Fitting a Minibinder to an Enterococcal HIT Family Protein

How does a small protein grip a surface where histidines, charged side chains and oily patches lie close together? Covering hydrocarbon is favorable, but each buried polar group gives up water and needs a new partner. That is the problem posed by our target, a HIT family protein from an unclassified Enterococcus.

The target: MTTCVFCDIISRKIPGKIIFENAKTLAFLSNKADVSGHILIIPKDHCTDLNDITDENFIELQKTLLKINNHIINSCGYTGVNILMASGESAGQSIRHVHFHLIPRNFHDNIVAWPELSKEKKETSDELYQKLKITN

The starting 70-residue binder: GYVRATVHDLTAPRDKSEEVDAYRDGDRLYVEYDGETYVAEQYDEDNPYPAVVIDDDDIPLAFVEVERRR

In silico complex, binder last:
Amino acid sequence: MTTCVFCDIISRKIPGKIIFENAKTLAFLSNKADVSGHILIIPKDHCTDLNDITDENFIELQKTLLKINNHIINSCGYTGVNILMASGESAGQSIRHVHFHLIPRNFHDNIVAWPELSKEKKETSDELYQKLKITN
Amino acid sequence: GYVRATVHDLTAPRDKSEEVDAYRDGDRLYVEYDGETYVAEQYDEDNPYPAVVIDDDDIPLAFVEVERRR
């Protein structure tokens, strides 16, 4: 169907610096030179977003995410990690293959990773609660 | 010649893409992005797009997807 750049990194059609790999997941470096590290973590099975990822692939992805987070903190000299994900078009998902961004952090590293929120339109808390609460 | 395309920036700390005018010259797309000229090249003869921007250290920085007709 359509070509997926992340699937092609998994298959090595596109080169990359692999941080970690197991049967279900791949993590690779995706930083510009002269910028602090940025790691992408992806499932090897192609899934577009969180609406079509399986529980098994999501769980394995989280295990890899935790392993890399702990490696960054315990072994690489960083003191924090931002973890970001966009699921779906309206969240700005750029590549239609599930991926998490991990950004290693230290104090005063001049990285702005957290998005700013715009406050343009409001629903009441009651309206939001009724819309968002999960019912059985 | 120029084609409409989307740059998917793999290096941004969050998902980021931008619509651009890319200049196509054979197997290459030339894109002005973030104050630099990126050269995206085909990596698969059977599926030449999206093209990929890879730096000298084999880091995939972006891919460039040519806009489909309507």
């Amino acid at each position: 169907m359509t070509t997926c750049v992340f699937c092609d990194i998994i298959s090595r059609k596109i080169p990359g610096k692999i941080i970690f790999e197991n049967a279900k997941t791949l993590a690779f470096l995706s930083n510009k030179a002269d910028v602090s590290g940025h790691i992408l973590i992806i499932p090897k099975d192609h899934c577009t977003d969180l609406n079509d990822i399986t529980d098994e692939n999501f769980i394995e992805l989280q295990k890899t995410l935790l392993k890399i987070n702990n490696h960054i903190i315990n072994s690489c000299g960083y003191t924090g990690v931002n973890i970001l994900m966009a699921s779906g078009e309206s969240a700005g998902q750029s590549i239609r293959h599930v991926h998490f961004h991990l950004i290693p952090r230290n104090f005063h590293d001049n990285i702005v990773a957290w998005p700013e929120l715009s406050k343009e339109k409001k629903e009441t808390s009651d309206e939001l609660y009724q819309k968002l609460k999960i019912t059985n | 010649g120029y084609v409409r395309a989307t740059v998917h920036d793999l290096t941004a700390p969050r998902d980021k893409s931008e619509e651009v005018d890319a200049y196509r010259d054979g197997d290459r797309l030339y894109v002005e992005y973030d104050g630099e000229t990126y050269v995206a090249e085909q990596y698969d003869e059977d599926n030449p797009y999206p093209a990929v921007v890879i730096d000298d250290d084999d880091i995939p920085l972006a891919f460039v997807e040519v806009e489909r007709r309507r």

All structures and binding outcomes here are computed predictions rather than measurements. Mutations are always in the binder, and each variant is compared with the parent, the best design so far.

Binder loop residue Thr11 lies against target Asn31 and Lys32, while Asp15 hydrogen-bonds to target His99, His101 and the Ser94 backbone. Is there any binding benefit from Thr11Val/Asp15Glu?

Result: None; it is a predicted liability. No reliable bound arrangement emerges. The longer acid may overshoot its partners, or the lost hydroxyl may matter.

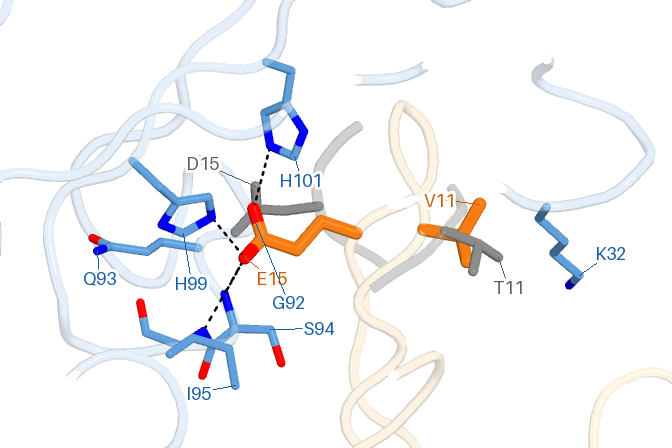
Asp15Glu and Thr11Val near target Lys32, Ser94, His99 and His101, with old side chains gray, new ones orange and target residues blue. In every panel, a dashed line is a polar contact in that particular model; the discussion ignores those that don't recur across predictions.

Tyr43, in a binder loop, hydrogen-bonds to target Asp8 and rests on Ile14; strand residue Leu61 grazes target Asn31. What consequence does Tyr43Lys/Leu61Tyr have?

Result: Predicted binding becomes weaker, and the binder's placement is uncertain. Lysine could pair with an acid, but perhaps cannot replace the ring's packing.

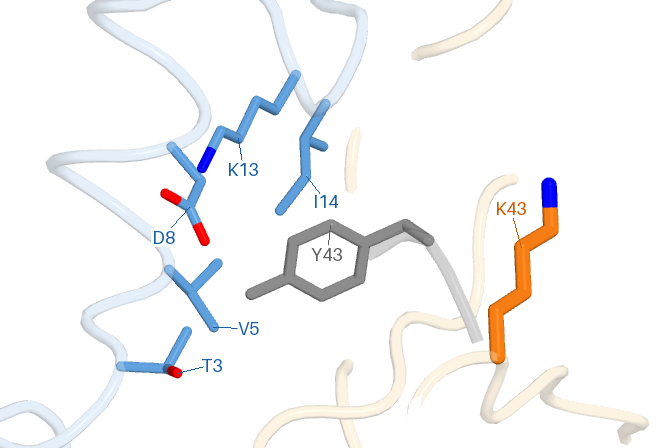
Tyr43Lys, laid onto the parent's pose, near target Asp8, Lys13 and Ile14.

In the binder's loops, Arg14 just reaches target His101 and Asp58 leans on target Pro15. Does Arg14Lys/Asp58Val improve complementarity?

Result: No, modelled binding worsens. Without a trustworthy complex, the contacts offer no explanation.

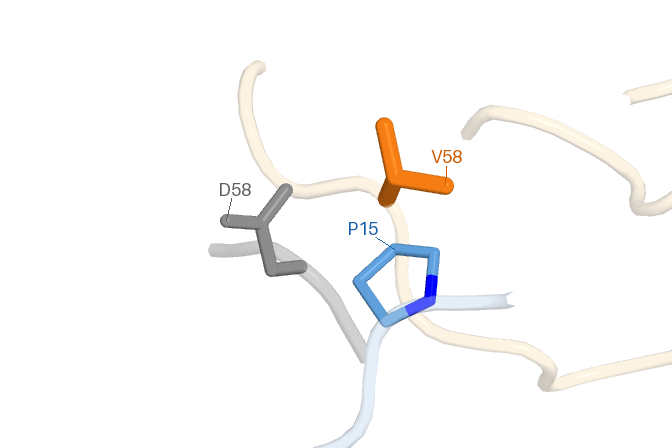
Asp58Val beside target Pro15.

Besides its hydrogen bonds, binder Asp15 fits against target Ala86 and Gln93. The loop backbone at Asp57 bonds to target Lys17. Is Asp15Ala/Asp57Asn expected to enhance or reduce affinity?

Result: It is expected to reduce it greatly, with no dependable docking. Alanine is the likelier culprit, since it deletes a carboxylate, whereas asparagine could still offer the backbone bond.

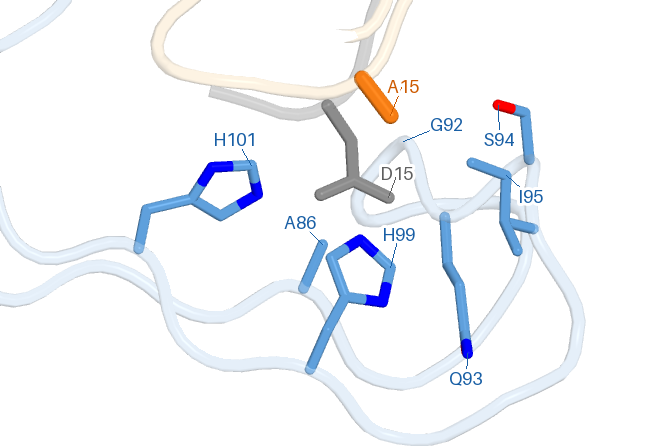
Asp15Ala among target Ala86, Gln93, Ser94, His99 and His101.

On the binder's strands, Lys16 brushes target Ser94, and Pro50 sits against target Thr3 and Val5. Is Lys16Arg/Pro50Ala a gain, a loss or neutral?

Result: A large predicted gain, and this becomes the parent. Arg16 remains marginal, Ala50 keeps only target Thr3, and binder Phe63 now reaches that threonine too. These shifts hardly explain so large an effect. Possibly the strand benefits from the backbone NH that proline lacks.

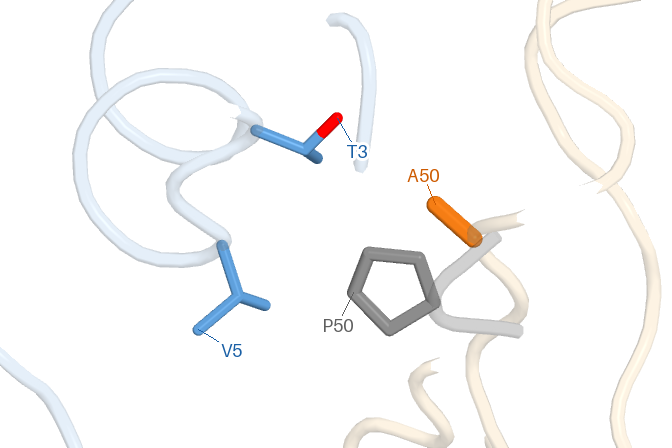
Pro50Ala beside target Thr3 and Val5.

Binder Thr11 now contacts target Ser30, Asn31 and Lys32; Tyr43 covers target Asp8, Lys13 and Ile14; Asp58 still meets target Pro15. After Thr11Ile/Tyr43Met/Asp58Thr, how well does the binder bind?

Result: Much less well, by prediction, and its position is unresolved. Isoleucine may crowd the loop, and methionine cannot reproduce tyrosine's hydroxyl bond.

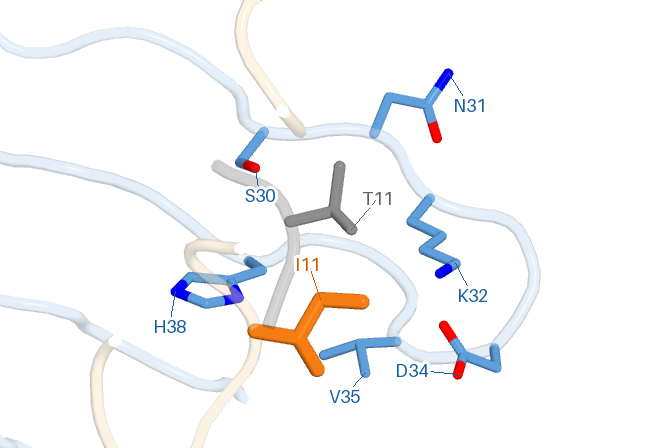
Thr11Ile near target Ser30, Asn31, Lys32 and His38.

His8, on the binder's first strand, hydrogen-bonds to target Ser94 and touches Ile95. Loop residue Pro13 rests on target Ile103. Any benefit from His8Thr/Pro13Asn?

Result: None; binding is predicted to suffer. Thr8 keeps target Ile95 but loses the Ser94 bonds, and Asn13 trades target Ile103 for a bond to the Val112 backbone. Binder Asp15 also loses its bond to target His101. The new interaction apparently cannot repay these losses.

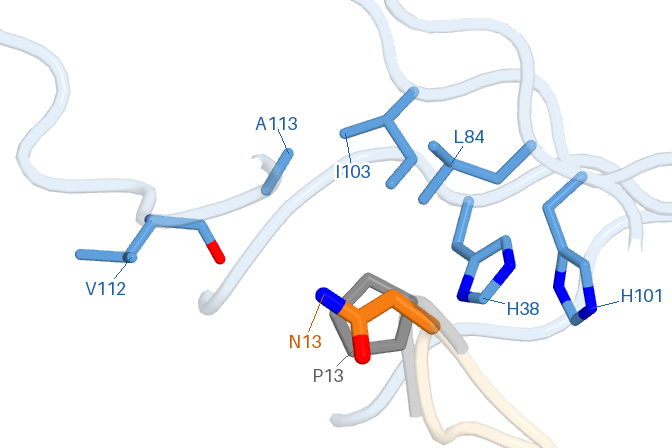
Pro13Asn near target His101, Ile103 and Val112.

Binder Thr11 lies along target residues 30 to 32 and bonds through its backbone to target His38. Strand residue Ser17 skims target Ser94. What does Thr11Ala/Ser17Asn do to binding?

Result: Predicted binding becomes stronger, and both mutations carry forward. Ala11 retains target Lys32 and the His38 bond, Asn17 hydrogen-bonds to target Ser94, and binder Pro60 gains target Phe28. A backbone bond needs no large side chain, and asparagine reaches farther than serine, so either change may contribute.

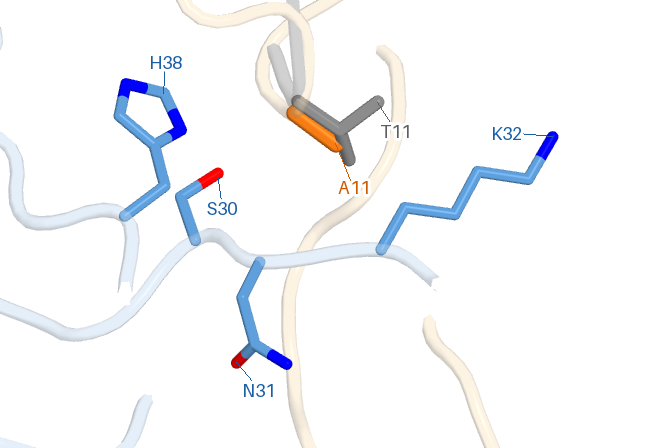
Thr11Ala beside target Ser30, Asn31, Lys32 and His38.

With binder Asp15 bonded to target His99 and His101, and Leu61 at the fringe of target Asn31, does Asp15His/Leu61Asp improve the fit?

Result: No, computed binding worsens sharply. His15 merely grazes target Gly92, Asp61 stays peripheral, and binder Ala12 loses its backbone bond to target His38. A bulky, mostly neutral ring seems a poor substitute for a compact anion.

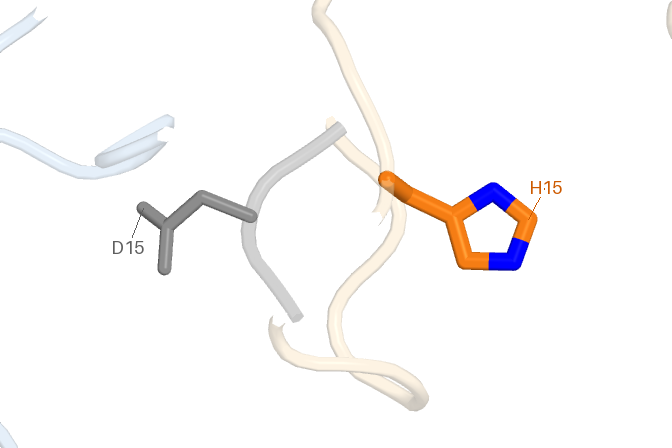
Asp15His, with the parent laid onto the new pose and no target residue near enough to draw.

Asparagine would keep the shape of binder Asp15 beside the target histidines, without the charge. Strand residue Ile54 contacts target Pro15. Should Asp15Asn/Ile54Tyr enhance or reduce affinity?

Result: A steep reduction is expected, and no convincing complex forms. Shape alone may be insufficient at position 15, although the larger tyrosine could also interfere.

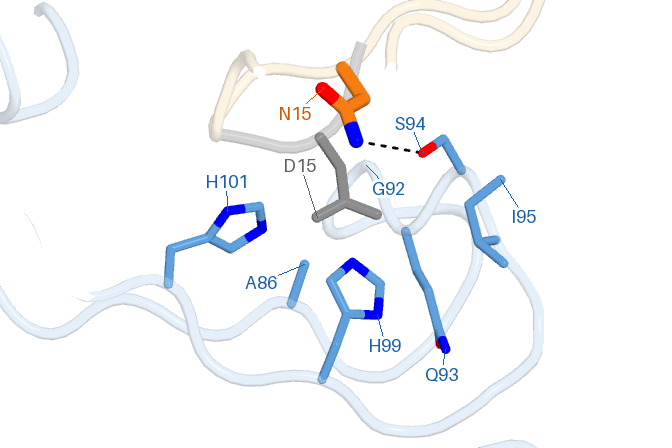
Asp15Asn among target Ser94, His99 and His101.

Binder loop residue Leu10 nestles against target Phe6 and Ile95, Asp15 holds the target histidines, and strand residue Phe63 covers target Thr3 and Val5. Is Leu10Gln/Asp15Gly/Phe63Leu a gain, a loss or neutral?

Result: A large predicted loss, with no settled placement. Hydrophobic packing and hydrogen bonding probably suffer together.

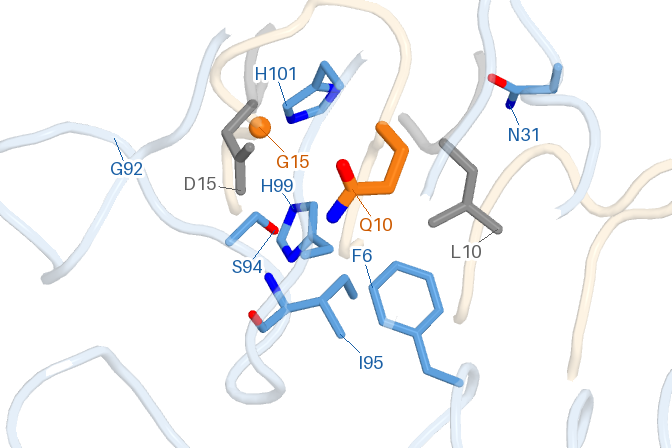
Leu10Gln and Asp15Gly near target Phe6, Ile95, His99 and His101.

Binder Leu10 again starts against target Phe6 and Ile95, while strand residue Tyr38 hydrogen-bonds to target Lys32. How well does the Leu10Met/Tyr38Gln variant bind?

Result: About as well as before, by prediction, so the parent stays. Met10 keeps leucine's contacts and adds target Val5. Gln38 has no lasting partner, but binder Asp9 forms a salt bridge with target Lys32. Methionine appears to suit this oily patch, though gains and losses may cancel.

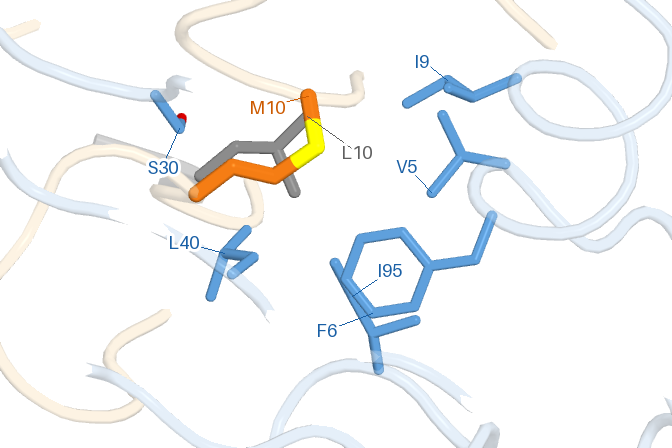
Leu10Met among target Val5, Phe6, Leu40 and Ile95.

Binder Phe63 lies over target Thr3 and Val5, and Arg68, near the chain's end, scarcely meets target Met1. Does Phe63Met/Arg68Met bring any benefit?

Result: No, it is a computed liability. Met63 keeps only target Val5, Met68 makes no stable contact, and hydrogen bonds around target Ser94 rearrange. The broad ring may cover this patch better than a flexible chain.

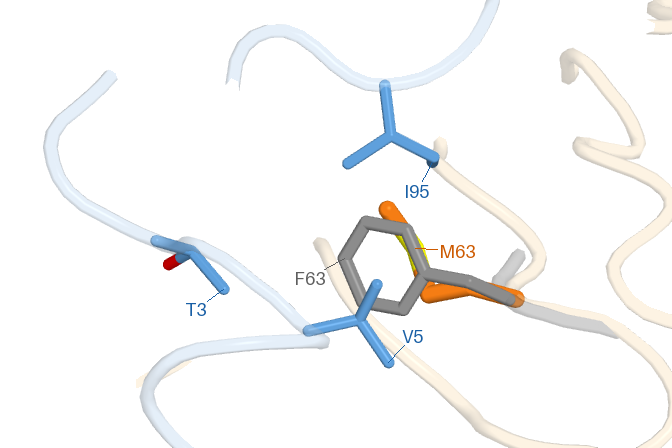
Phe63Met near target Thr3, Val5 and Ile95.

Binder Arg14 lightly touches target His101, strand residue Val52 meets target Ile14, and Phe63 spans target Thr3 and Val5. What follows from Arg14Ile/Val52Tyr/Phe63Ile?

Result: Predicted binding becomes far weaker. The binder's new Ile14 makes only glancing contacts, and Tyr52 adds target Pro15. Ile63, like methionine, loses target Thr3, and binder Asn17 loses its bond to target Ser94. The missing phenyl ring is a plausible contributor.

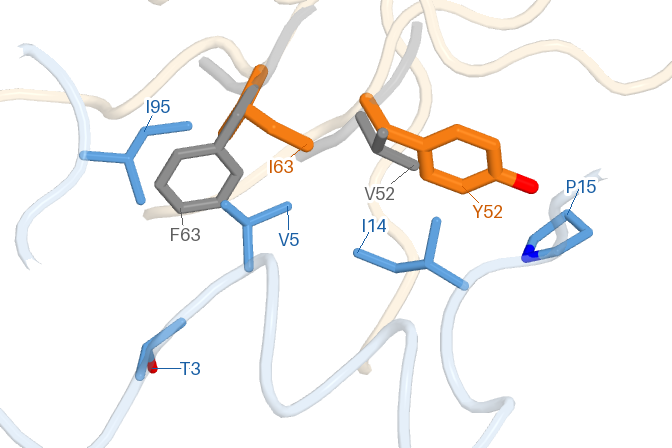
Phe63Ile and Val52Tyr near target Thr3, Val5, Ile14 and Pro15.

Binder Leu10 contacts target Phe6 and Ile95, with a backbone bond to Ser30. Pro13 touches target Ile103, and strand residue Glu41 has no regular target partner. Does Leu10Phe/Pro13Tyr/Glu41Trp improve complementarity?

Result: Yes, modelled binding improves, and this becomes the parent. Phe10 gives up the backbone bond but extends its packing to target Ser30 and Leu40. Tyr13 spans target Ile103 and Ile111, while Trp41 only brushes target Lys13 and Pro15. Broader hydrophobic coverage is the likely reason, though no single mutation can claim it.

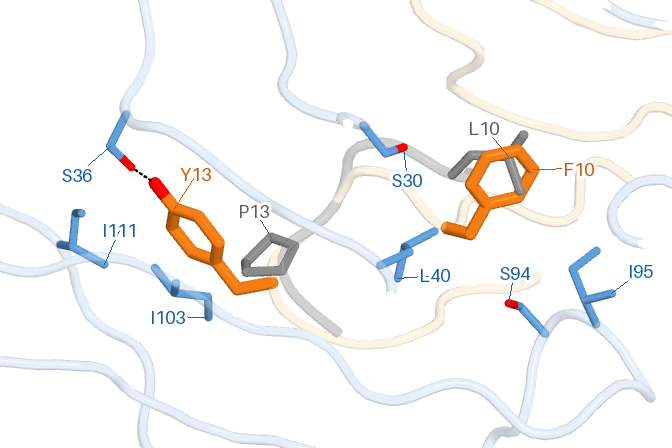
Leu10Phe and Pro13Tyr near target Leu40, Ile95, Ile103 and Ile111.

Binder Phe10 now covers target Phe6, Ser30, Leu40 and Ile95. In the same loop, Ala12 grazes target His38 and His101, and Asp15 bonds to target Ser94, His99 and His101. Is Phe10Val/Ala12Tyr/Asp15Asn expected to raise or lower affinity?

Result: It is expected to lower it greatly. Val10 reaches only target Ile95, and Asn15 bonds to the target backbone at Gly92 and Ser94 but to neither histidine. Tyr12 packs against target His38, Leu84 and Ile103, while binder Tyr13 loses that isoleucine. The added ring apparently cannot compensate.

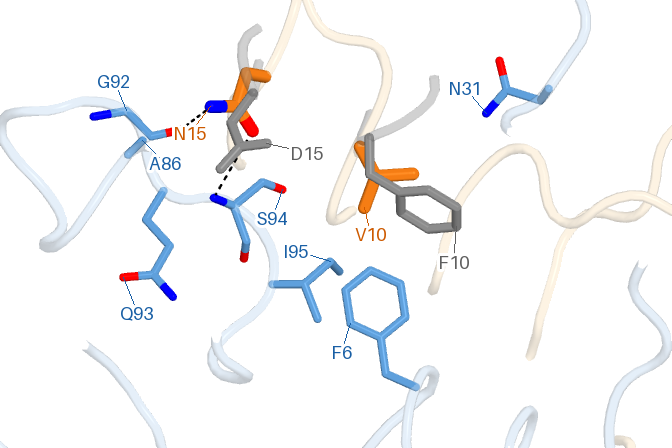
Asp15Asn and Phe10Val near target Phe6, Gly92, Ser94 and Ile95.

The best design therefore carries Leu10Phe/Thr11Ala/Pro13Tyr/Lys16Arg/Ser17Asn/Glu41Trp/Pro50Ala. Its interface is confidently modelled, and it is predicted to bind far better than the start.

Its sequence: GYVRATVHDFAAYRDRNEEVDAYRDGDRLYVEYDGETYVAWQYDEDNPYAAVVIDDDDIPLAFVEVERRR

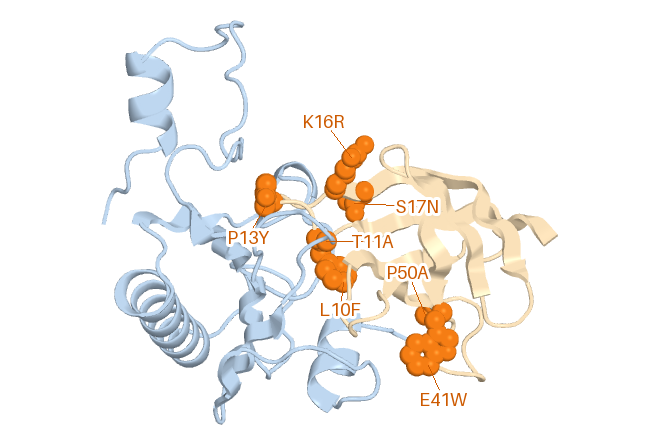
The final complex, with the target pale blue, the binder pale orange and side chains that differ from the start as orange spheres.

So what does this target want? The predictions favor aspartate at binder position 15, facing target Ser94, His99 and His101. Every variant replacing it fares worse, although each carries other mutations too. Around it they favor a sizeable hydrophobic residue at 10 for target Phe6, Leu40 and Ile95, tyrosine at 13 for target Ile103 and Ile111, and phenylalanine at 63 for target Thr3 and Val5. Binder Tyr43 offers both a ring for target Ile14 and a hydrogen bond for target Asp8.

More tentatively, they favor alanine at binder positions 11 and 50 and asparagine at 17. They argue against valine or isoleucine at 11, a small or polar residue at 10, removing the rings at 43 and 63, and above all lengthening or neutralizing the acid at 15.